The target was a DUF4258 domain-containing protein from Hyphomicrobiales.

Target sequence: MLVPIFTYTQHARDQIALRSLDQAWVERTILAPDAVEPDPRHPDRRRAFRALPERDGRVLRVVYVVRSAATFHGITAFLDRGRRPGTHEILV

Starting minibinder sequence: SEEERERLKRFVKYYYRKYAEAVKNGQTKLTKSERSTIISLISSMAEIRADSKLRTKFVSAVKRAKTLEDALDTLDYATYEAGLF

Predicted structure:
Amino acid sequence: MLVPIFTYTQHARDQIALRSLDQAWVERTILAPDAVEPDPRHPDRRRAFRALPERDGRVLRVVYVVRSAATFHGITAFLDRGRRPGTHEILV
Amino acid sequence: SEEERERLKRFVKYYYRKYAEAVKNGQTKLTKSERSTIISLISSMAEIRADSKLRTKFVSAVKRAKTLEDALDTLDYATYEAGLF
């Protein structure tokens, strides 16, 4: 059983601070997403989505790369506009 | 040009920070000026300018946005798709 390790681009760190996100929300979204899909432009990247109870159910979108079995590299994180818990526009 | 791309990145960072602070301070409504600026930034991104489907998608989303926060989310998405950062 591996302990997850997270690293982030500087851009992702800036987004987390500037949009008043919490790094714990990003990591929860990577580890326990509501939905995951590949990034069509970058096949090594995944897009994870999870509704945040801390933000009134707004959906967090996280783009990340799996480096190894439990090592994740966060590229971007931002809130999906206008979504409510259990609603999605597109997953694939 | 690389010079134009770097200037655009500085403008995107500046307005993104300015508007993100406004959202933190409680602004919900998207003003006409804010909408116009965000559309201009997105339309200046070379990858989006060159792809009419992406341009239509993102510009229409900002035209329809009702809050500053939603317009910023669209700017985030466009910035990612353009590979700007």

All structures and binding effects here were computed, not measured, and may be mistaken.

## Candidate 1: position 73

Replacing D with F at binder position 73 was predicted to diminish binding. D73, on helix 5, had formed salt bridges with the target's R19 and R58 and rested against L79. The ring still touched R19 and L79, but probably could not make up for the lost charge pairing.

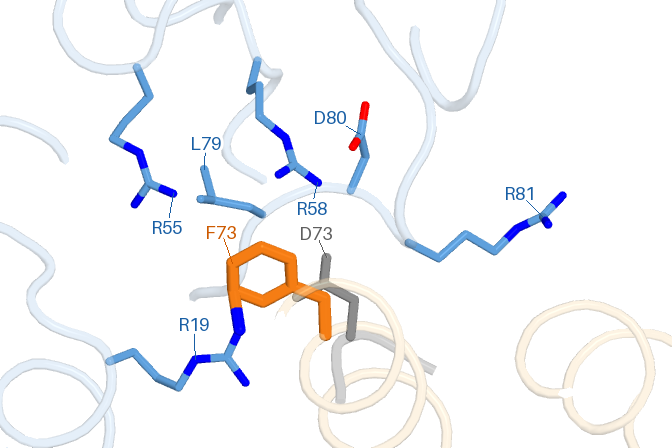
D to F at position 73, with the old side chain gray, the new one orange and target residues, including R19, R58 and L79, blue. Each close-up shows one of several predicted models, with close polar atoms joined by dashes; the text counts only contacts that most of the models share.

## Candidate 2: positions 24, 73 and 85

Combining K to L at position 24, D to V at position 73 and F to N at position 85 came out far behind in the prediction. The original residues had contacted the target's A17 and L18, its R19, R58 and L79, and its H11, respectively. The candidate could not be placed reliably, so its new contacts were unknown.

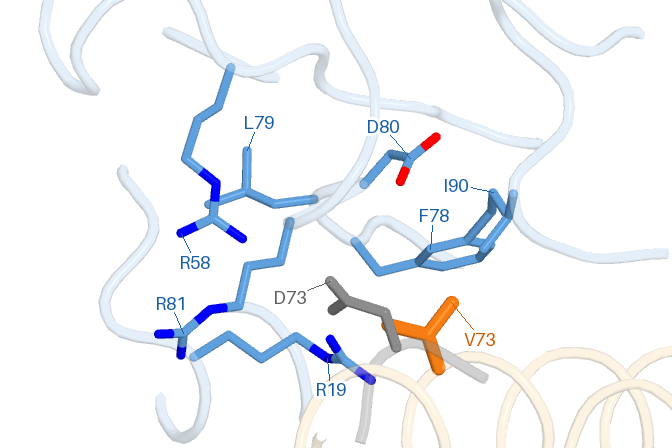
D to V at position 73, near target R19, R58 and L79.

## Candidate 3: position 77

Y to N at position 77 was predicted to boost binding, giving the best design so far. Y77 had lain against the target's R61 and F78, whereas N77 kept only F78. Elsewhere, binder Y16 gained a hydrogen bond and packing with target Q15. Removing the bulky ring may have let the binder settle more comfortably.

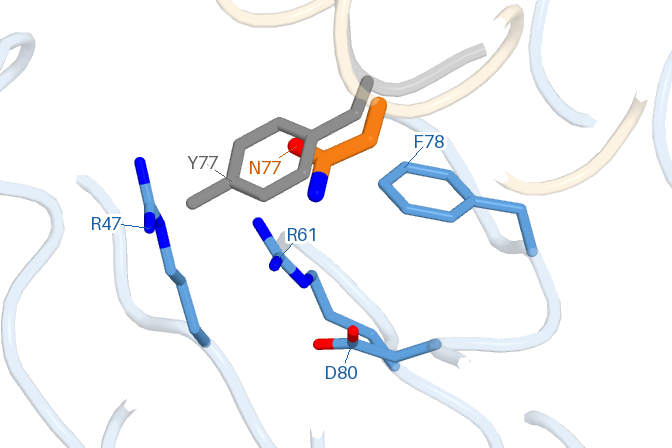
Y to N at position 77, beside target R61 and F78.

## Candidate 4: positions 20, 70 and 76

With N77 carried forward, A to Q at position 20, D to Y at position 70 and D to Q at position 76 were predicted to diminish binding greatly. No dependable complex emerged. Binder A20 had touched target L18, while D70 had paired with target R58 and R81, and D76 with R19. Losing both acids was a plausible cause.

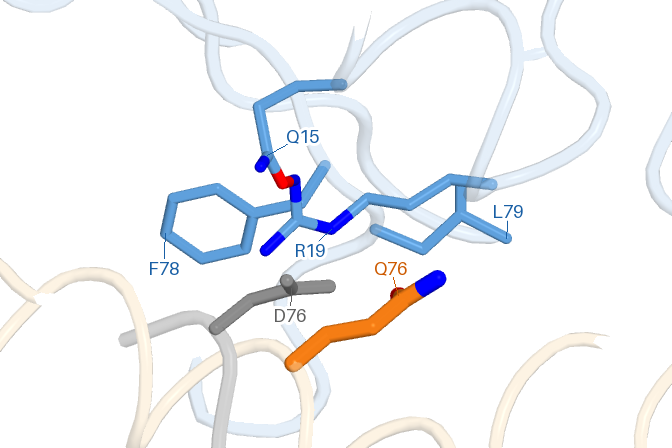
D to Q at position 76, near target Q15, R19 and F78.

## Candidate 5: position 17

R to K at position 17 left predicted binding about the same and was not kept. Both of these long, positive side chains only grazed the target's L18 from helix 1, so the exchange apparently had little to disturb.

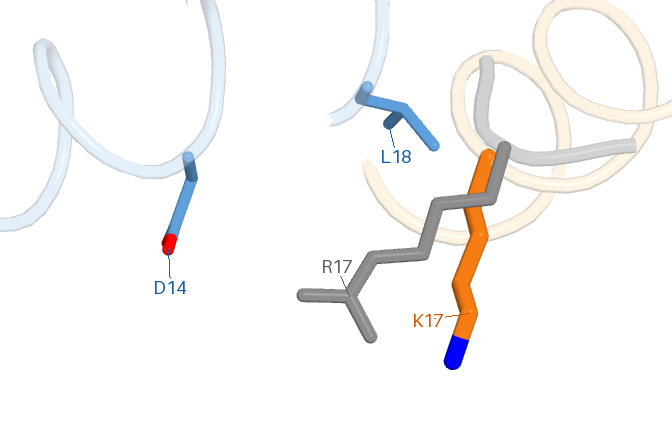
R to K at position 17, with target D14 and L18.

## Candidate 6: position 54

The candidate with L to R at position 54 came out behind in the prediction. On helix 4, L54 had just brushed the target's R41, and the replacement put a like charge beside it, suggesting repulsion. Binder L72 also lost its contact with target R19, and binder E81 its salt bridge with target R47.

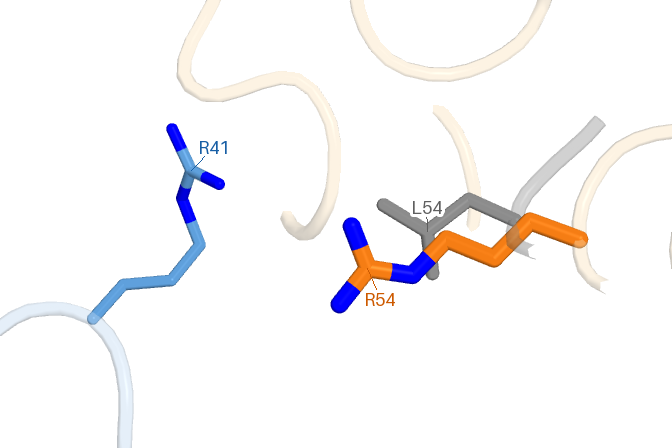
L to R at position 54, beside target R41.

## Candidate 7: positions 20, 24 and 51

Together, A to S at position 20, K to A at position 24 and D to N at position 51 were predicted to diminish binding sharply. S20 still met the target's L18, but A24 gave up both L18 and a hydrogen bond to the target's A17 backbone. Neutral N51 lost a salt bridge with target R41, and binder Y16 and Y80 lost hydrogen bonds too. No single loss could be blamed.

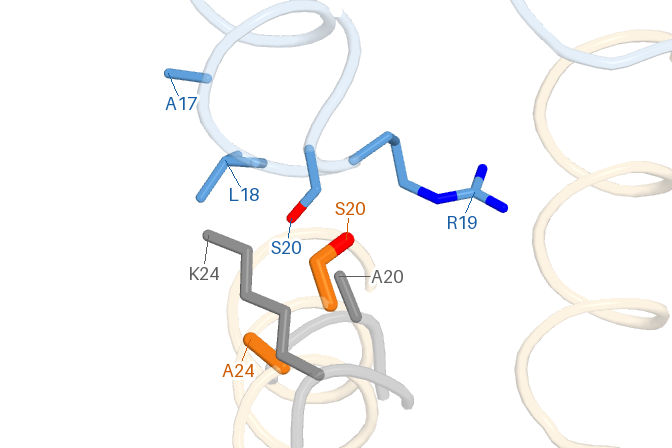
A to S at position 20 and K to A at position 24, near target A17 and L18.

## Candidate 8: position 73

D to E at position 73 came out behind the best design so far in the prediction. The longer acid kept the target's L79 and reached R81, but its salt bridge moved from R19 to R58. Binder L72 also lost target R19, among other shifts. Charge alone seemed insufficient here, with the shorter reach of D perhaps better matched to R19.

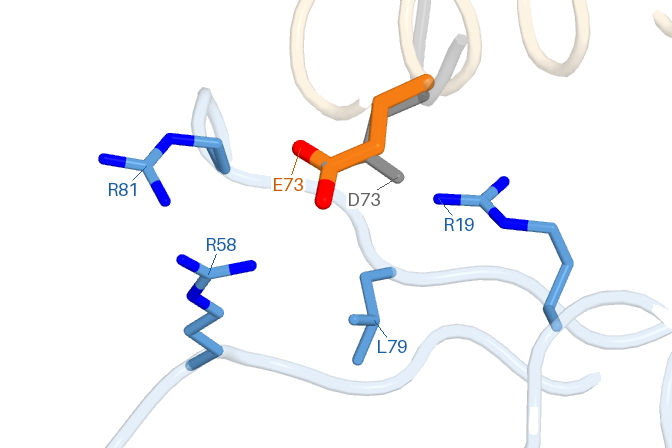
D to E at position 73, among target R19, R58, L79 and R81.

## Candidate 9: position 76

On its own, D to K at position 76 was predicted to diminish binding severely. D76 had hydrogen-bonded to the target's Q15, paired with R19 and leaned on F78. With K there, no reliable binding arrangement was found. Reversing the charge probably turned attraction to R19 into repulsion.

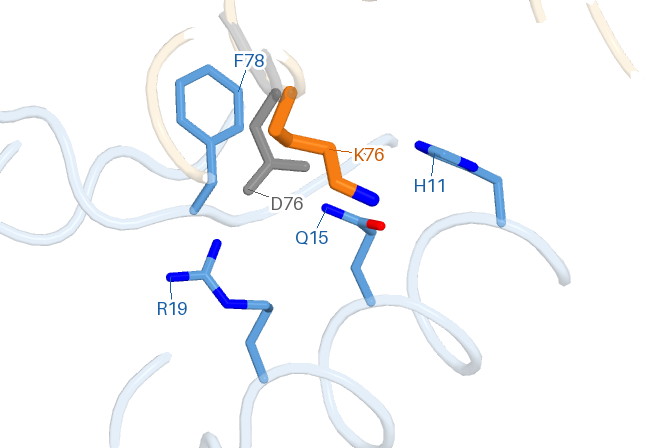
D to K at position 76, overlaid on the earlier design's pose near target Q15, R19 and F78.

## Candidate 10: positions 20, 24 and 85

A candidate joining A to I at position 20, K to L at position 24 and F to Q at position 85 came out far behind in the prediction. I20 touched the target's L18 and R19, and Q85 added hydrogen bonds to its H11 and T76. However, L24 lost the bond to target A17, and binder Y16 came away from target L18 and R19. Disruption along helix 1 may have outweighed the gains.

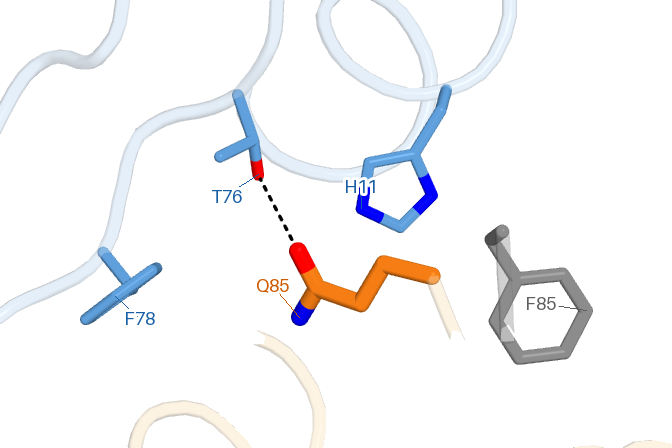
F to Q at position 85, with target H11, T76 and F78.

## Candidate 11: position 77

N to I at position 77 came out roughly level in the prediction, so N77 stayed. I77 retained the target's F78 and added D80. Binder Y80 also gained target F78, while binder D73 lost target L79. A hydrophobic side chain here offered no evident advantage.

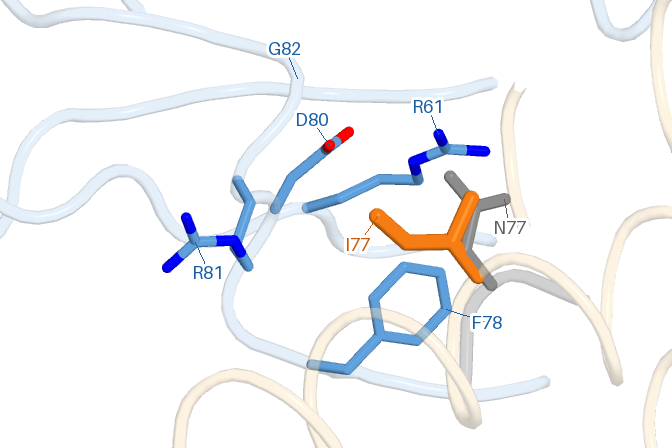
N to I at position 77, near target F78 and D80.

## Candidate 12: position 77

Predicted binding hardly changed with N to K at position 77, and the replacement was set aside. K77 lay against the target's F78 and formed a new salt bridge with its D80. Such pairs can add little, because charged groups must shed water to meet, which may have applied here.

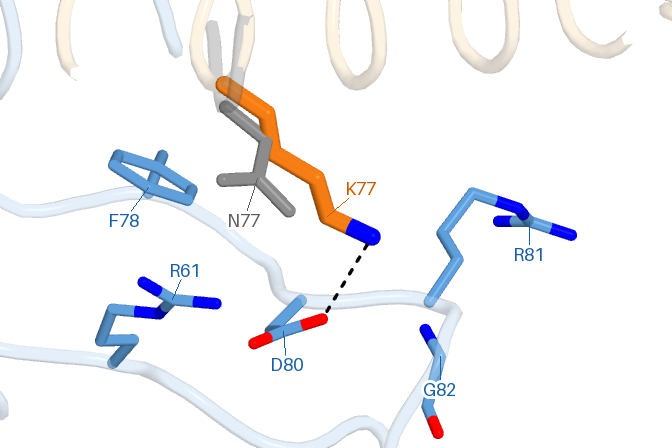
N to K at position 77, near target R61, F78 and D80.

## Candidate 13: positions 72, 73 and 76

Changing L to E at position 72, D to R at position 73 and D to L at position 76 was predicted to diminish binding greatly. All three original residues had engaged the target's R19, the first by packing and the others through salt bridges. The new complex was too uncertain to interpret, but dismantling this cluster was a likely cause.

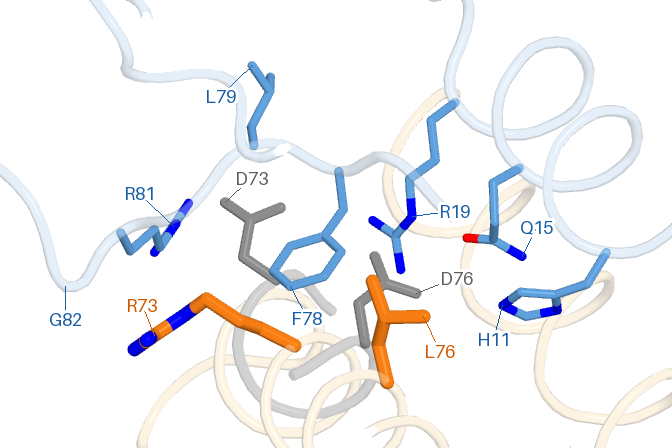
D to R at position 73 and D to L at position 76, near target Q15, R19 and F78.

## Candidate 14: position 74

T to I at position 74 made no clear difference to predicted binding and was not adopted. T74 had skimmed the target's R81, and the larger I74 packed against it. Binder E47 also gained a salt bridge with target R41. The added contacts did not explain the unchanged result.

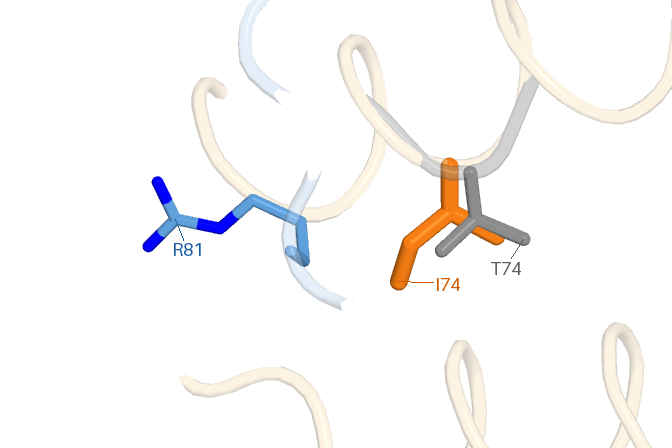
T to I at position 74, beside target R81.

## Candidate 15: positions 76, 77 and 81

With D to H at position 76, N to I at position 77 and E to Y at position 81, the design came out far behind in the prediction. H76 hydrogen-bonded to the target's H11, Q15 and T76 but lost the R19 salt bridge. Y81 exchanged salt bridges with target R41 and R47 for packing and a backbone hydrogen bond. Since I77 alone had changed little, suspicion fell on the two missing acids.

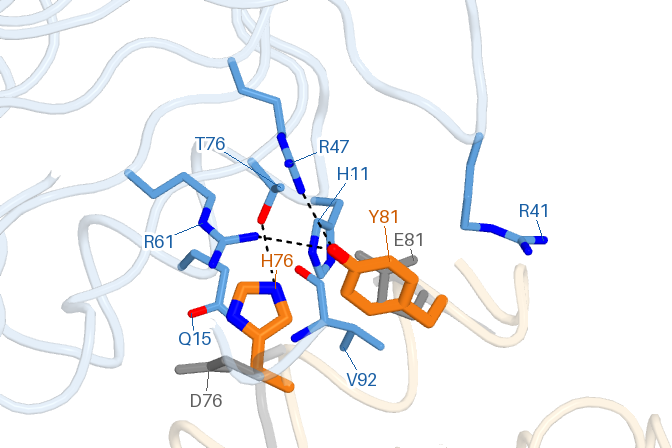
D to H at position 76 and E to Y at position 81, with target H11, Q15, R41 and R47.

## Candidate 16: positions 16, 57 and 81

Y to L at position 16, K to S at position 57 and E to Y at position 81 were jointly predicted to diminish binding. Y16 had hydrogen-bonded to the target's Q15 and R19, whereas L16 merely grazed L18. S57 lost contact with target V92, and Y81 again gave up the salt bridges with target R41 and R47. Their individual effects could not be separated.

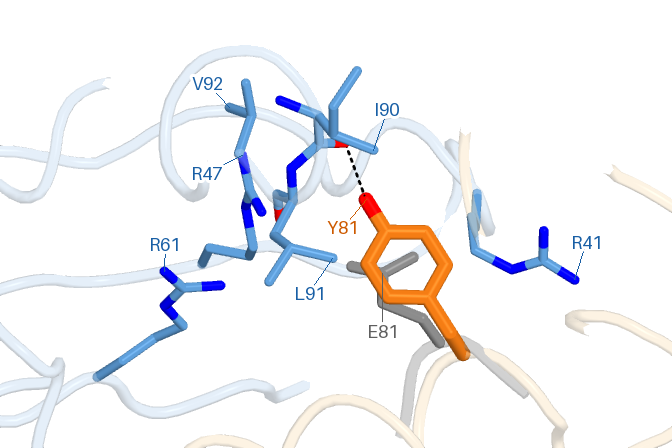
E to Y at position 81, near target R41, R47 and V92.

## Candidate 17: positions 54, 57 and 69

The combination of L to W at position 54, K to V at position 57 and E to Y at position 69 came out far behind in the prediction. W54 still scarcely reached the target's R41, and V57 made no lasting contact. Y69 met target R19 and L79 in place of a salt bridge with R55, while binder Y80 lost its hydrogen bond to target R45. These polar losses may have contributed.

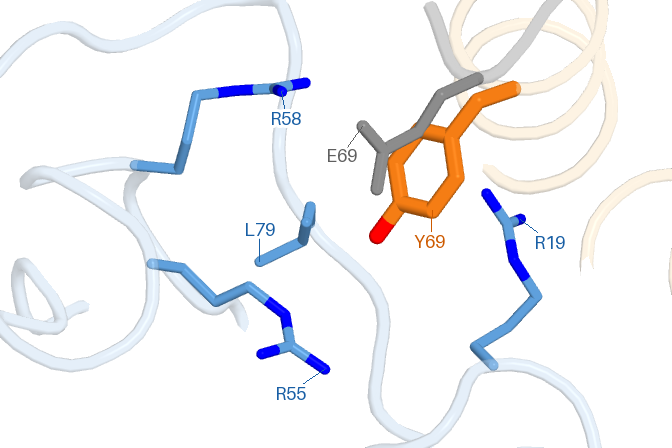
E to Y at position 69, among target R19, R55, R58 and L79.

## Candidate 18: position 16

Y to Q at position 16 came out ahead in the prediction and joined N77 in the best design so far. Q16 only brushed the target's L18, giving up the hydrogen bonds to Q15 and R19, so its own contacts did not explain the gain. A smaller side chain may have allowed adjustments elsewhere: binder K24 bonded to the target's L18 backbone and binder F85 reached target I75, although binder K57 neared the like charge of target R61.

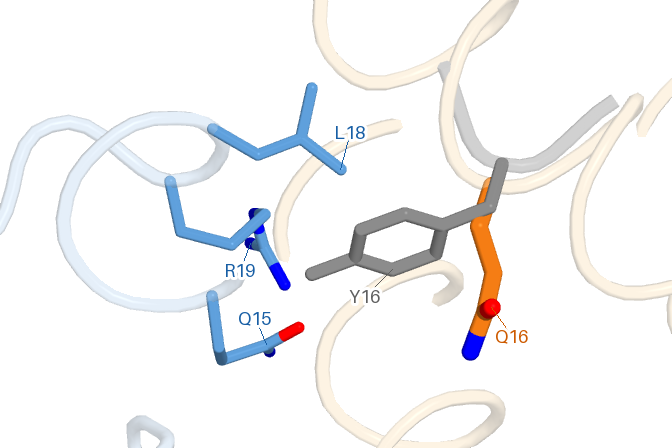
Y to Q at position 16, with target Q15, L18 and R19.

## Candidate 19: positions 77, 79 and 83

N to D at position 77, T to I at position 79 and G to D at position 83 were predicted to boost binding, and all were kept. D77 held on to the target's F78 and added a salt bridge with R61. From positions that had lacked steady contacts, I79 lightly touched target H11, and D83 paired with target R41 and hydrogen-bonded to H42. Binder Q16 engaged target Q15 and L18, while binder K24 let go of A17 and L18. The added acids plausibly suited this arginine-rich surface, though no replacement was tested alone.

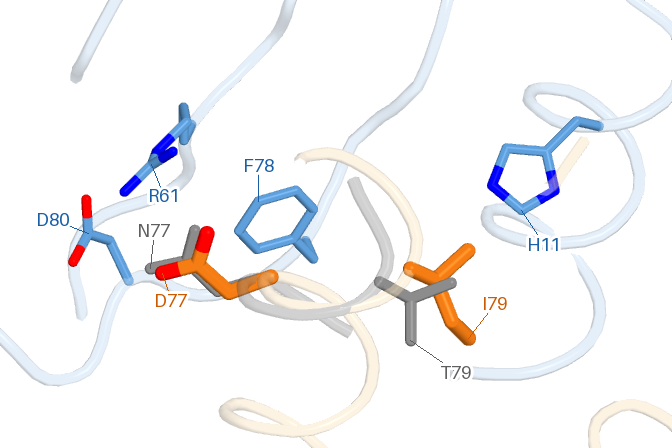
N to D at position 77 and T to I at position 79, near target H11, R61 and F78.

## What the predictions favored

Candidate 19 was the best design overall and came out far ahead of the start in the prediction, with a confidently modelled interface. It carried Q16, D77, I79 and D83.

Final sequence: SEEERERLKRFVKYYQRKYAEAVKNGQTKLTKSERSTIISLISSMAEIRADSKLRTKFVSAVKRAKTLEDALDTLDDAIYEADLF

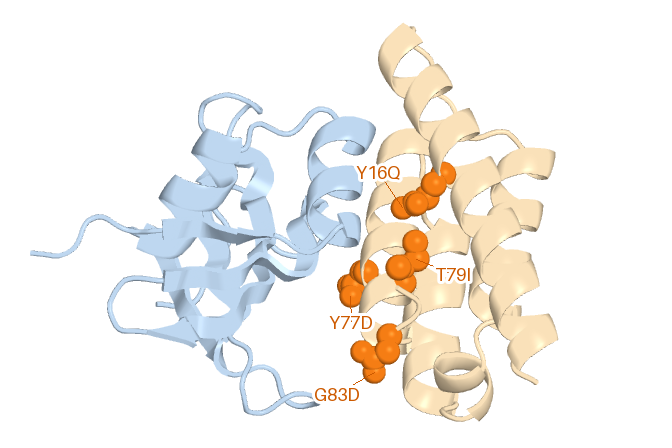
The final complex, with the target pale blue, the binder pale orange and side chains that differ from the start as orange spheres.

Above all, the predictions favored an acidic helix 5 and adjoining loop facing the target's arginines. Binder E69 paired with target R55, D70 with R81, D73 and D76 with R19, D77 with R61, E81 with R47, and D83 with R41. Single replacements gave the clearest support for D at positions 73 and 76. Position 77 was more tolerant, with N, I and K faring alike and Y less well.

Around those charges, the favored design packed binder L72 against target R19, Y80 against V63 and T76, and F85 against H11. Y80 also hydrogen-bonded to the target's D39 and R45, a role suited to a polar aromatic. On helix 1, binder Q16, R17 and the small A20 covered target L18, with Q preferred to Y at position 16.

The predictions argued against positive charge at binder positions 54 and 76, against lengthening D73, and against combinations that traded arginine-bound acids for neutral side chains, even when those made new contacts.